Client: The target is a carrier domain-containing protein from Pseudoalteromonas.

Target sequence: MNSAELKSFFSDFLEQRGVEVAEGDIEQYNFVEEGALDSFELLSMILQIESQFGVKVTPSELMDESNAQLGALINTILAK

Starting antibody Fv, numbered sequentially along each chain: VH: QVQLKQSDAELVKPGASVKISCKASGYDLGKFLFHWVKQKPEQGLDWIGYIFPGFEFIKYNEKFKDKVTLTADKSSSTASMHLNSLTSEDSAVYFCKRAYKGEEYWGQGTTLTVSS VL: DILMTQSHKFMSTSVGDRVSITCKASQDISKALAWYQQKPGRSPKVLIYSASRRDTGVPDRFTGSGSGTDFTLTISNVQSEDLTDYFCQQRYSTPRTFGVGTKLELK

Computed backbone of the complex, before any changes:
């Protein structure tokens, strides 16, 4: 599991749900506060991260201000 | 069609409390994140915070944490903002908004006037 | 808090002209900037998000640019309905903060 794999995962997940974020912009994207995903889509994302990468992300971590941008969230996932 | 309908204008006395409501029609309130914004004439906009009812999560701008309480009632599809200990500095137009997939829907605004 | 500065409170223009409204952040906010339009007595309407991306239904004459600390909203071929208030908002960190606005008026 590496940064590139996680960026690809988030980009694909968002794209499948009608949210296009250019690869160069993905690290700065604040997907929670921007309303990119509804609550069910966010839970699905958490479950797919666990399924694909073996890492648990809690709703509290997802909503934490320090993880507001995807780049920061990716670093949090990588540190697990 | 998404609509956010806010409660009517309020005229209240200093020291009172008020609840401003934001009714979301046509969908489950628990699915979305709702922001609140204060606008004073000639002073621009202040972000108050948001509530995400589906995750039971609330984030406040520190500036408002002792003034404002955000709530949501899924059964009535209503998000609400309670303001306490009102002063003339609380006189403003208050907006709720929903952001989803790059689109924003705003309530019409609720004018609060705090006057003796 | 990140301070958002719009250096011109008022700008004069004519219908058909091109005008640029600026916004400066007190720190690097990457591209996490939105532009809003607000007509008197109305709620704000987002025009641009992520510094340069138009919201659905926003005319092509509205263009956003910039990254880091310096951002510009350009209105080409100004229309009479464009003669209203514009403000920026940073979405980089909490609390989200707004510029005080620029009023675009008829010359």
């Amino acid at each position: 599991m590496n940064s590139a794999e996680l960026k690809s995962f988030f980009s694909d997940f968002l794209e499948q749900r009608g949210v296009e974020v250019a690869e160069g912009d993905i690290e700065q994207y604040n997907f929670v506060e921007e309303g990119a995903l509804d609550s069910f889509e966010l839970l699905s994302m958490i479950l797919q991260i666990e399924s694909q990468f073996g890492v648990k992300v809690t709703p509290s971590e997802l909503m934490d201000e320090s993880n507001a941008q995807l780049g920061a969230l990716i670093n949090t996932i990588l540190a697990k | 069609q998404v609509q956010l309908k806010q409660s009517d204008a309020e005229l209240v006395k200093p020291g009172a409390s008020v609840k401003i409501s934001c009714k979301a029609s046509g969908y489950d309130l628990g699915k979305f994140l709702f922001h609140w914004v204060k606008q004073k004439p000639e002073q621009g906009l202040d972000w108050i915070g948001y509530i995400f009812p589906g995750f039971e999560f609330i984030k406040y701008n520190e500036k408002f944490k002792d003034k404002v309480t955000l709530t949501a009632d899924k059964s009535s599809s209503t998000a609400s903002m309670h303001l306490n200990s009102l002063t003339s500095e609380d006189s403003a137009v208050y907006f709720c908004k929903r952001a989803y997939k790059g689109e924003e829907y705003w309530g019409q605004g609720t004018t609060l006037t705090v006057s003796s | 808090d990140i301070l958002m500065t719009q250096s011109h409170k008022f700008m004069s223009t004519s219908v058909g002209d091109r005008v640029s409204i600026t916004c400066k952040a007190s720190q690097d906010i990457s591209k996490a900037l939105a532009w809003y339009q607000q007509k008197p007595g109305r709620s704000p309407k987002v025009l641009i998000y992520s510094a340069s991306r138009r919201d659905t239904g926003v005319p092509d004459r509205f263009t956003g640019s910039g990254s880091g600390t310096d951002f510009t909203l350009t209105i080409s071929n100004v229309q009479s309905e464009d003669l209203t208030d514009y403000f920026c908002q940073q979405r980089y960190s909490t609390p989200r903060t707004f510029g005080v606005g620029t009023k675009l008026e008829l010359k």

Consultant: Every structure and binding effect discussed here is computed, not measured.

Client: What does heavy Y100K do? This CDR-H3 tyrosine packs against target L37 and D38 and hydrogen-bonds to D38 and E41.

Consultant: It is predicted to be very harmful, and the mutant has no reliable bound structure. A positive charge might seem suited to these acidic neighbours, but probably cannot replace the ring's packing and the hydroxyl's bonding.

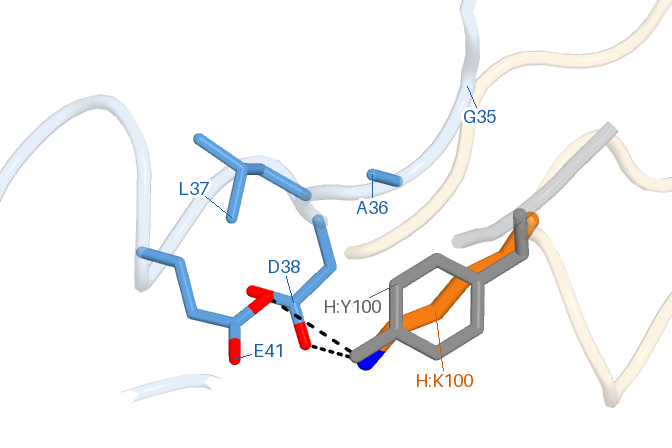
Heavy Y100K near target L37, D38 and E41, with the old side chain gray, the new one orange and target residues blue. Dashes in these pictures mark polar contacts in a single prediction; only those that persist from model to model count as bonds in the text.

Client: And heavy F52L, in CDR-H2, where the ring rests on target S39, L42 and M63?

Consultant: Predicted affinity falls. Leucine keeps only the M63 contact, so it seems too small to span this largely hydrophobic patch.

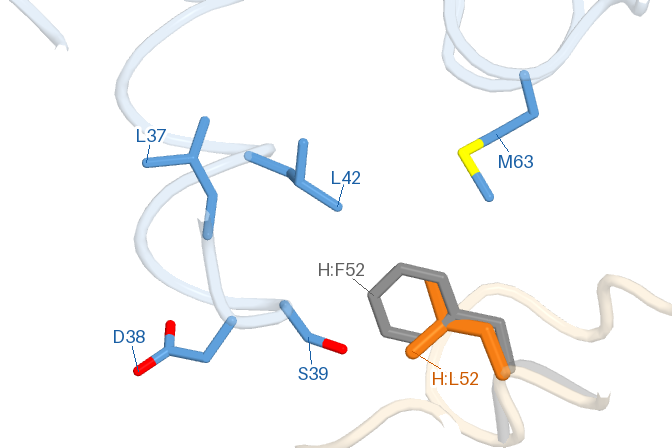
Heavy F52L beside target S39, L42 and M63.

Client: What about heavy Y50E/F52H? Y50 lies against target E33, and F52 covers that same patch.

Consultant: The modelled interface deteriorates sharply, leaving no trustworthy pose. Glutamate may repel E33, and histidine may be too polar for L42 and M63, but their effects cannot be separated.

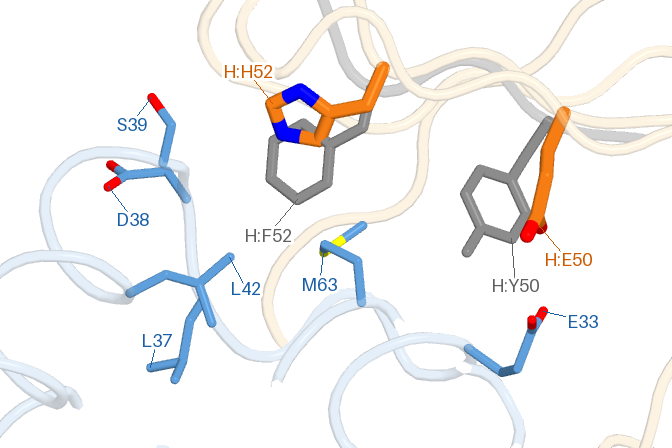
Heavy Y50E/F52H with target E33, S39, L42 and M63.

Client: How does heavy K31R/G54F fare? K31, in CDR-H1, touches target D38 and F40, forms a salt bridge with D38 and bonds backbone to backbone with S39. G54 only grazes S39.

Consultant: This mutant is predicted to bind more tightly and becomes the incumbent. R31 keeps the salt bridge, backbone bond and F40 contact, while F54 packs against target S39 and L43. Covering that leucine plausibly helps, though the pair alone cannot assign credit.

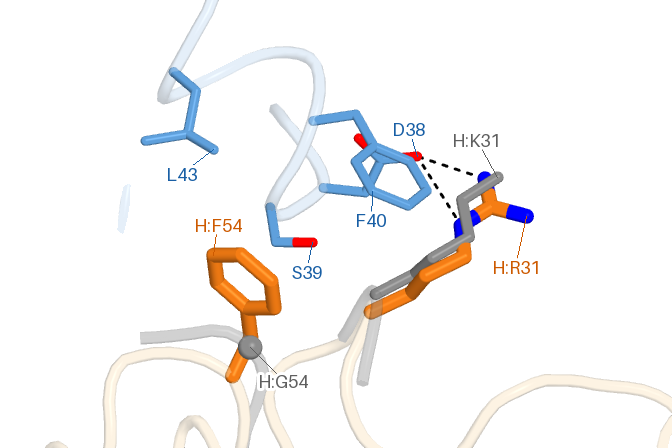
Heavy K31R/G54F with target D38, S39, F40 and L43.

Client: Take heavy K101P with light S93R. K101 hydrogen-bonds to the target backbone at R17, G35 and A36 and pairs with E41's charge. S93 has no lasting contact.

Consultant: The mutant underperforms badly in silico, with no dependable pose. Proline lacks both lysine's charge and a backbone NH, which could explain it, although the light edit may contribute.

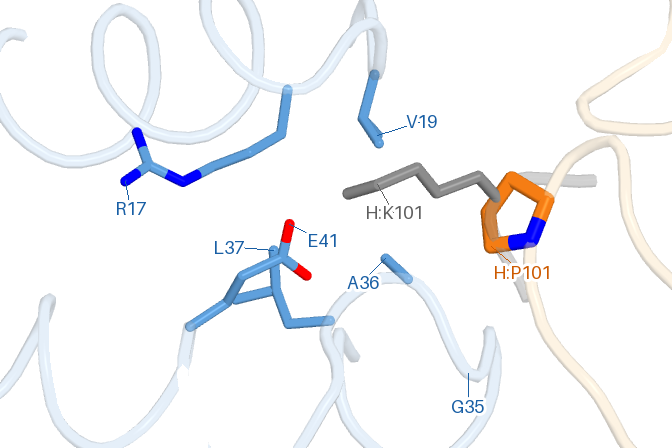
Heavy K101P among target R17, G35, A36 and E41.

Client: What of heavy R31H/F54Q? R31 holds the salt bridge to target D38, and F54 sits on S39 and L43.

Consultant: Predicted affinity drops. H31 adds a hydrogen bond to target S39 but loses the salt bridge, and Q54 touches S39 without L43. Either loss could be responsible.

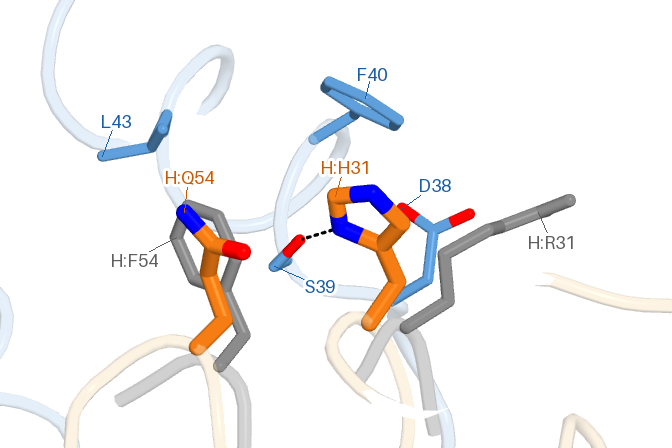
Heavy R31H/F54Q near target D38, S39, F40 and L43.

Client: And heavy F55G? That ring contacts target S39, L42, L43, P59 and M63.

Consultant: The mutant is predicted to bind far more weakly. Glycine makes no stable contact, and hydrogen bonds to target E33 and A36 disappear elsewhere. Heavy F54 and F57 pick up P59, but apparently cannot stand in for the missing ring.

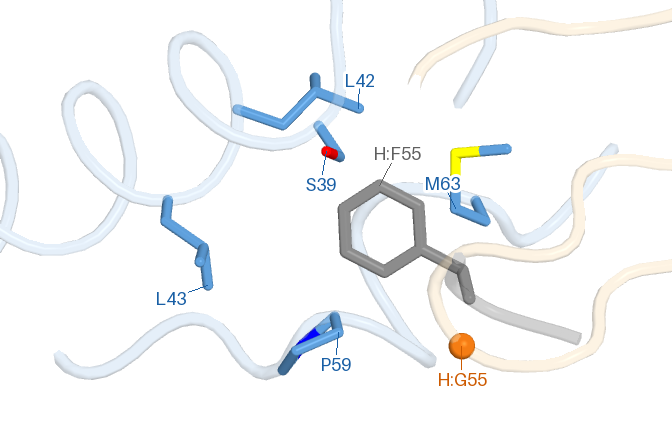
Heavy F55G facing target S39, L42, L43, P59 and M63.

Client: What happens with heavy G30A, where the glycine just brushes target S39?

Consultant: The modelled interface improves, making this the incumbent. Alanine hardly touches S39 either, though heavy R31 now packs against target D38. The methyl group may steady CDR-H1, but the contacts offer little explanation.

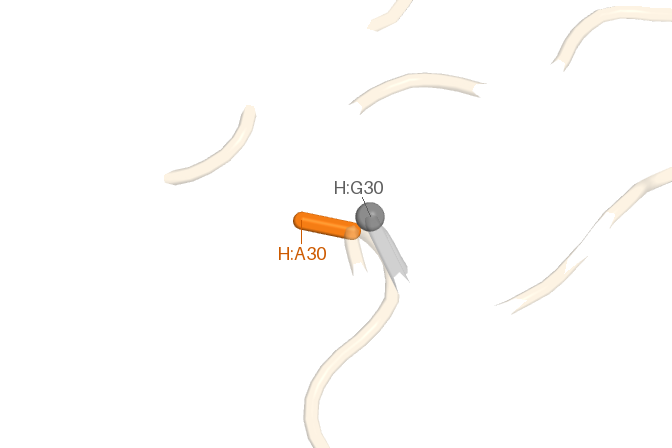
Heavy G30A, with no target residue near enough to draw.

Client: How about heavy R31K/F57V? R31 engages target D38, S39 and F40, and F57 leans on M63.

Consultant: The pair is predicted to be harmless, with no clear gain, so the incumbent stays. Lysine preserves the salt bridge and valine still reaches M63, suggesting that both positions accept a substitute of similar chemistry.

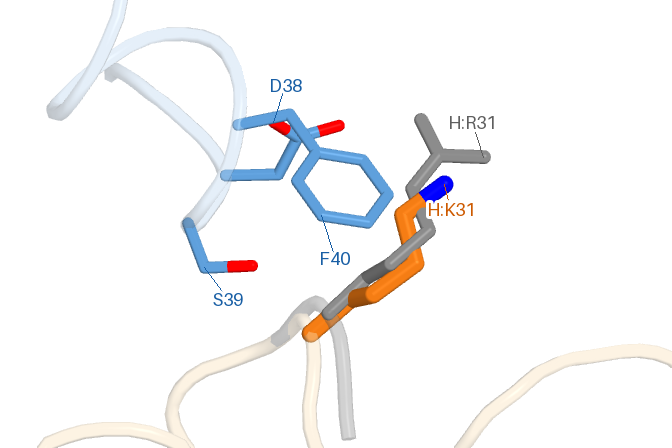
Heavy R31K beside target D38, S39 and F40.

Client: And heavy R31Y, replacing the arginine paired with target D38?

Consultant: That is predicted to be harmful. Tyrosine retains the backbone bond to S39 and the packing on F40, but forms no salt bridge. The positive charge seems to be what is missing.

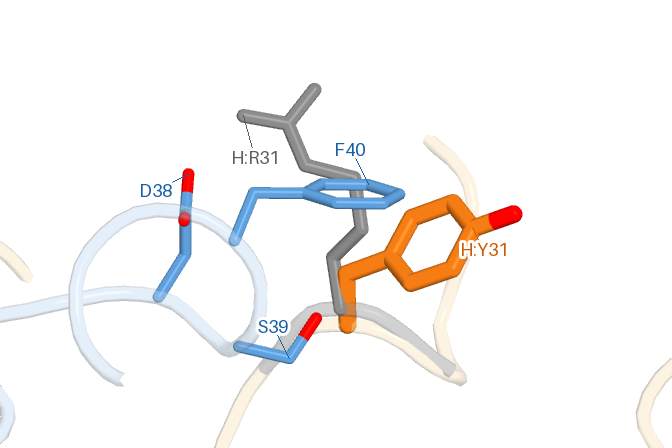
Heavy R31Y beside target D38, S39 and F40.

Client: What about light T94S? This CDR-L3 threonine hydrogen-bonds to target E33.

Consultant: Predicted affinity is essentially unchanged, and the incumbent keeps threonine. S94 instead bonds through its backbone to target E65, perhaps an even trade.

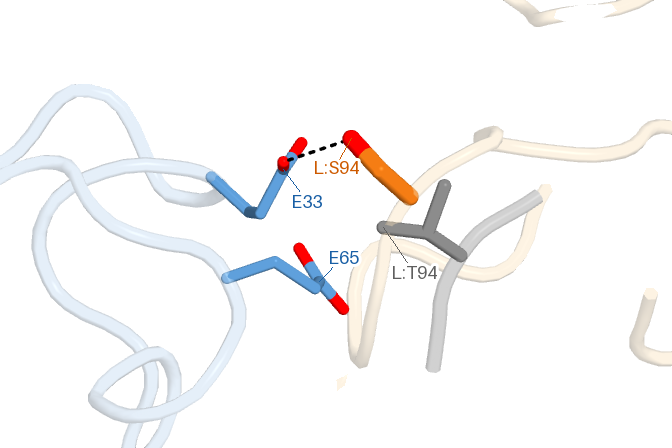
Light T94S with target E33 and E65.

Client: Consider heavy F32L/A99P. F32 packs against target D38, while A99 scarcely meets E34 and G35.

Consultant: Predicted affinity falls steeply, and no convincing pose emerges. Proline might distort CDR-H3 just ahead of heavy Y100 and K101, or the lost ring might matter; neither edit is isolated.

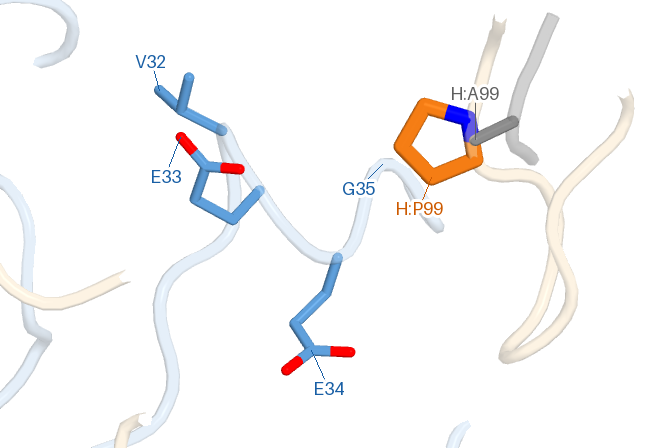
Heavy A99P near target V32, E33, E34 and G35.

Client: What if heavy F54G removes the ring lying on target S39 and L43?

Consultant: The mutant underperforms in silico. Glycine only skims S39 and leaves L43 behind. This isolates the phenylalanine's contribution and suggests that its packing helps in the earlier K31R/G54F pair.

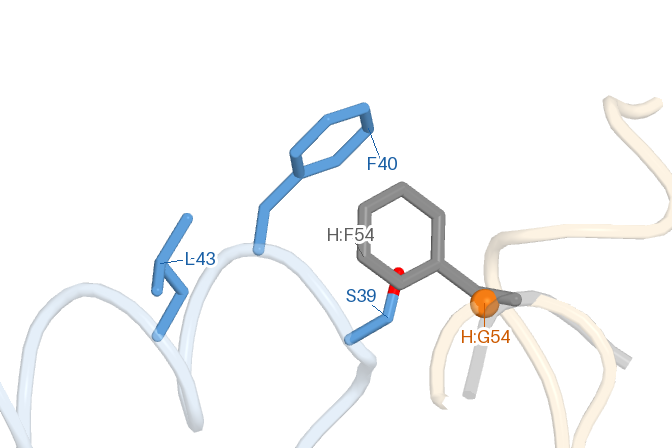
Heavy F54G near target S39, F40 and L43.

Client: And light R96L? The arginine forms salt bridges with target E33 and E34, packs against E33 and hydrogen-bonds to its backbone.

Consultant: It outperforms the incumbent in silico and takes its place. Leucine keeps only the packing on E33. Meanwhile, heavy Y50 gains a hydrogen bond to target E33, heavy K59 bonds to the M63 backbone, and heavy Y100 packs on E41, though some other contacts lapse. Burying arginine may cost more than its salt bridges return, or leucine may let the neighbours settle better.

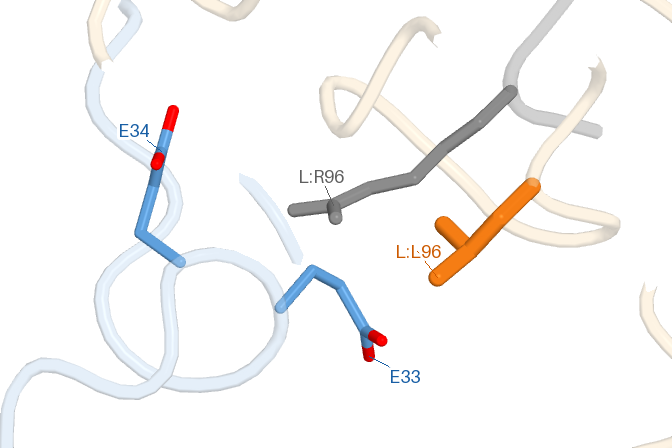
Light R96L beside target E33 and E34.

Client: How does heavy R31I do? The arginine still contacts target D38, S39 and F40.

Consultant: This mutant is predicted to bind more weakly. Isoleucine maintains the S39 and F40 contacts but, like histidine and tyrosine, lacks the D38 salt bridge. That again points to a preference for positive charge.

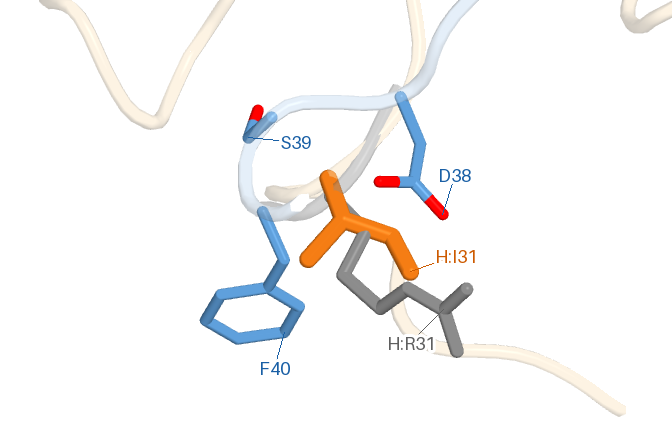
Heavy R31I beside target D38, S39 and F40.

Client: What about heavy F55W/F57L? F55 now rests on target S39, L42, P59 and M63, and F57 on M63.

Consultant: The modelled interface holds about level, so neither edit is kept. W55 covers target L42, L43 and P59, while L57 takes P59 and M63. Together they appear to cover the hydrophobic patch equally well.

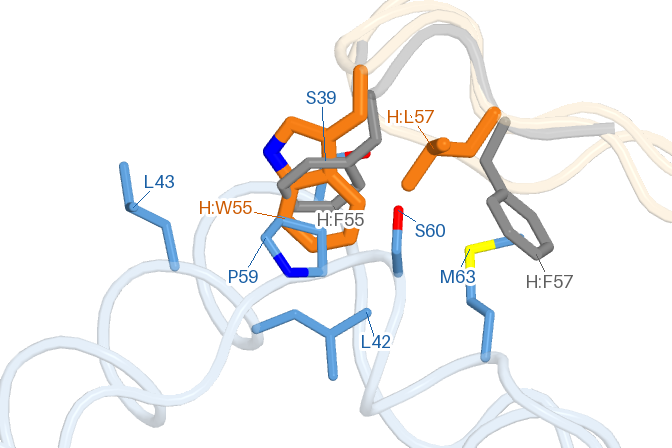
Heavy F55W/F57L over target L42, L43, P59 and M63.

Client: And heavy K101E with light S93A? K101 packs on target R17, V19 and A36, bonds to the G35 and A36 backbone and forms a salt bridge with E41. S93 lightly touches target N30, E65 and Q69.

Consultant: The combination is predicted to be severely harmful. E101 keeps the G35 backbone bond but puts a negative charge beside E41, while A93 remains peripheral. Repulsion and the lost lysine contacts are the likelier causes, although the edits come together.

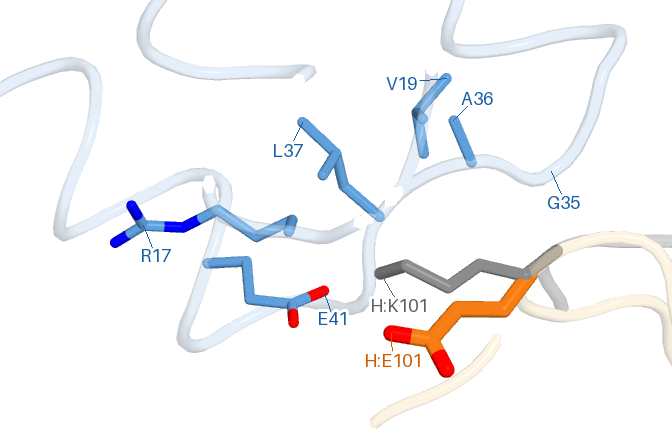
Heavy K101E among target R17, V19, G35, A36 and E41.

Client: Which design comes out best overall?

Consultant: The one carrying heavy G30A/K31R/G54F and light R96L. It is predicted to bind much more tightly than the start, with a confidently modelled interface.

Its sequence: VH: QVQLKQSDAELVKPGASVKISCKASGYDLARFLFHWVKQKPEQGLDWIGYIFPFFEFIKYNEKFKDKVTLTADKSSSTASMHLNSLTSEDSAVYFCKRAYKGEEYWGQGTTLTVSS VL: DILMTQSHKFMSTSVGDRVSITCKASQDISKALAWYQQKPGRSPKVLIYSASRRDTGVPDRFTGSGSGTDFTLTISNVQSEDLTDYFCQQRYSTPLTFGVGTKLELK

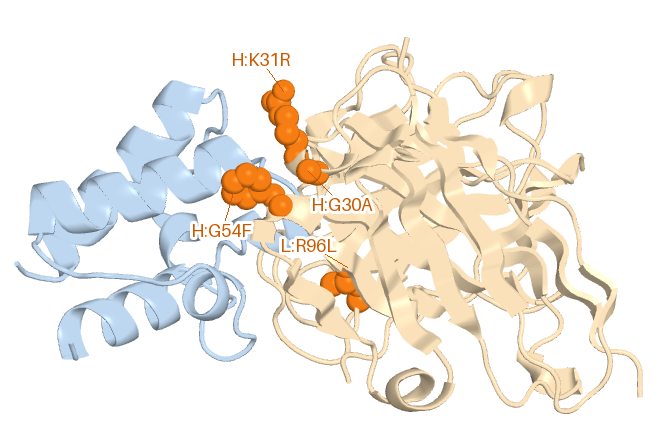
The final complex, with the target pale blue, the binder pale orange and side chains that differ from the start as orange spheres.

Client: So what does this target want from a binder?

Consultant: The predictions favor hydrophobic coverage of target L42, L43, P59 and M63 by CDR-H2: phenylalanine at heavy 52 and 54, a large aromatic at 55, and a hydrophobic residue at 57, where size seems flexible.

Along the acidic stretch, they favor arginine or lysine at heavy 31 for target D38, tyrosine at heavy 100 against L37, D38 and E41, and probably lysine at heavy 101 for E41 and the nearby backbone. Alanine is preferred to glycine at heavy 30, and light 94 accepts threonine or serine.

They argue against shrinking the rings at heavy 52, 54 and 55 or removing the charge at heavy 31. On evidence from paired edits, they also disfavor proline at heavy 99 or 101 and acidic residues facing target E33 or E41. Nor does every acidic target residue call for a positive partner: tyrosine beats lysine at heavy 100, and leucine beats arginine at light 96, in the predictions.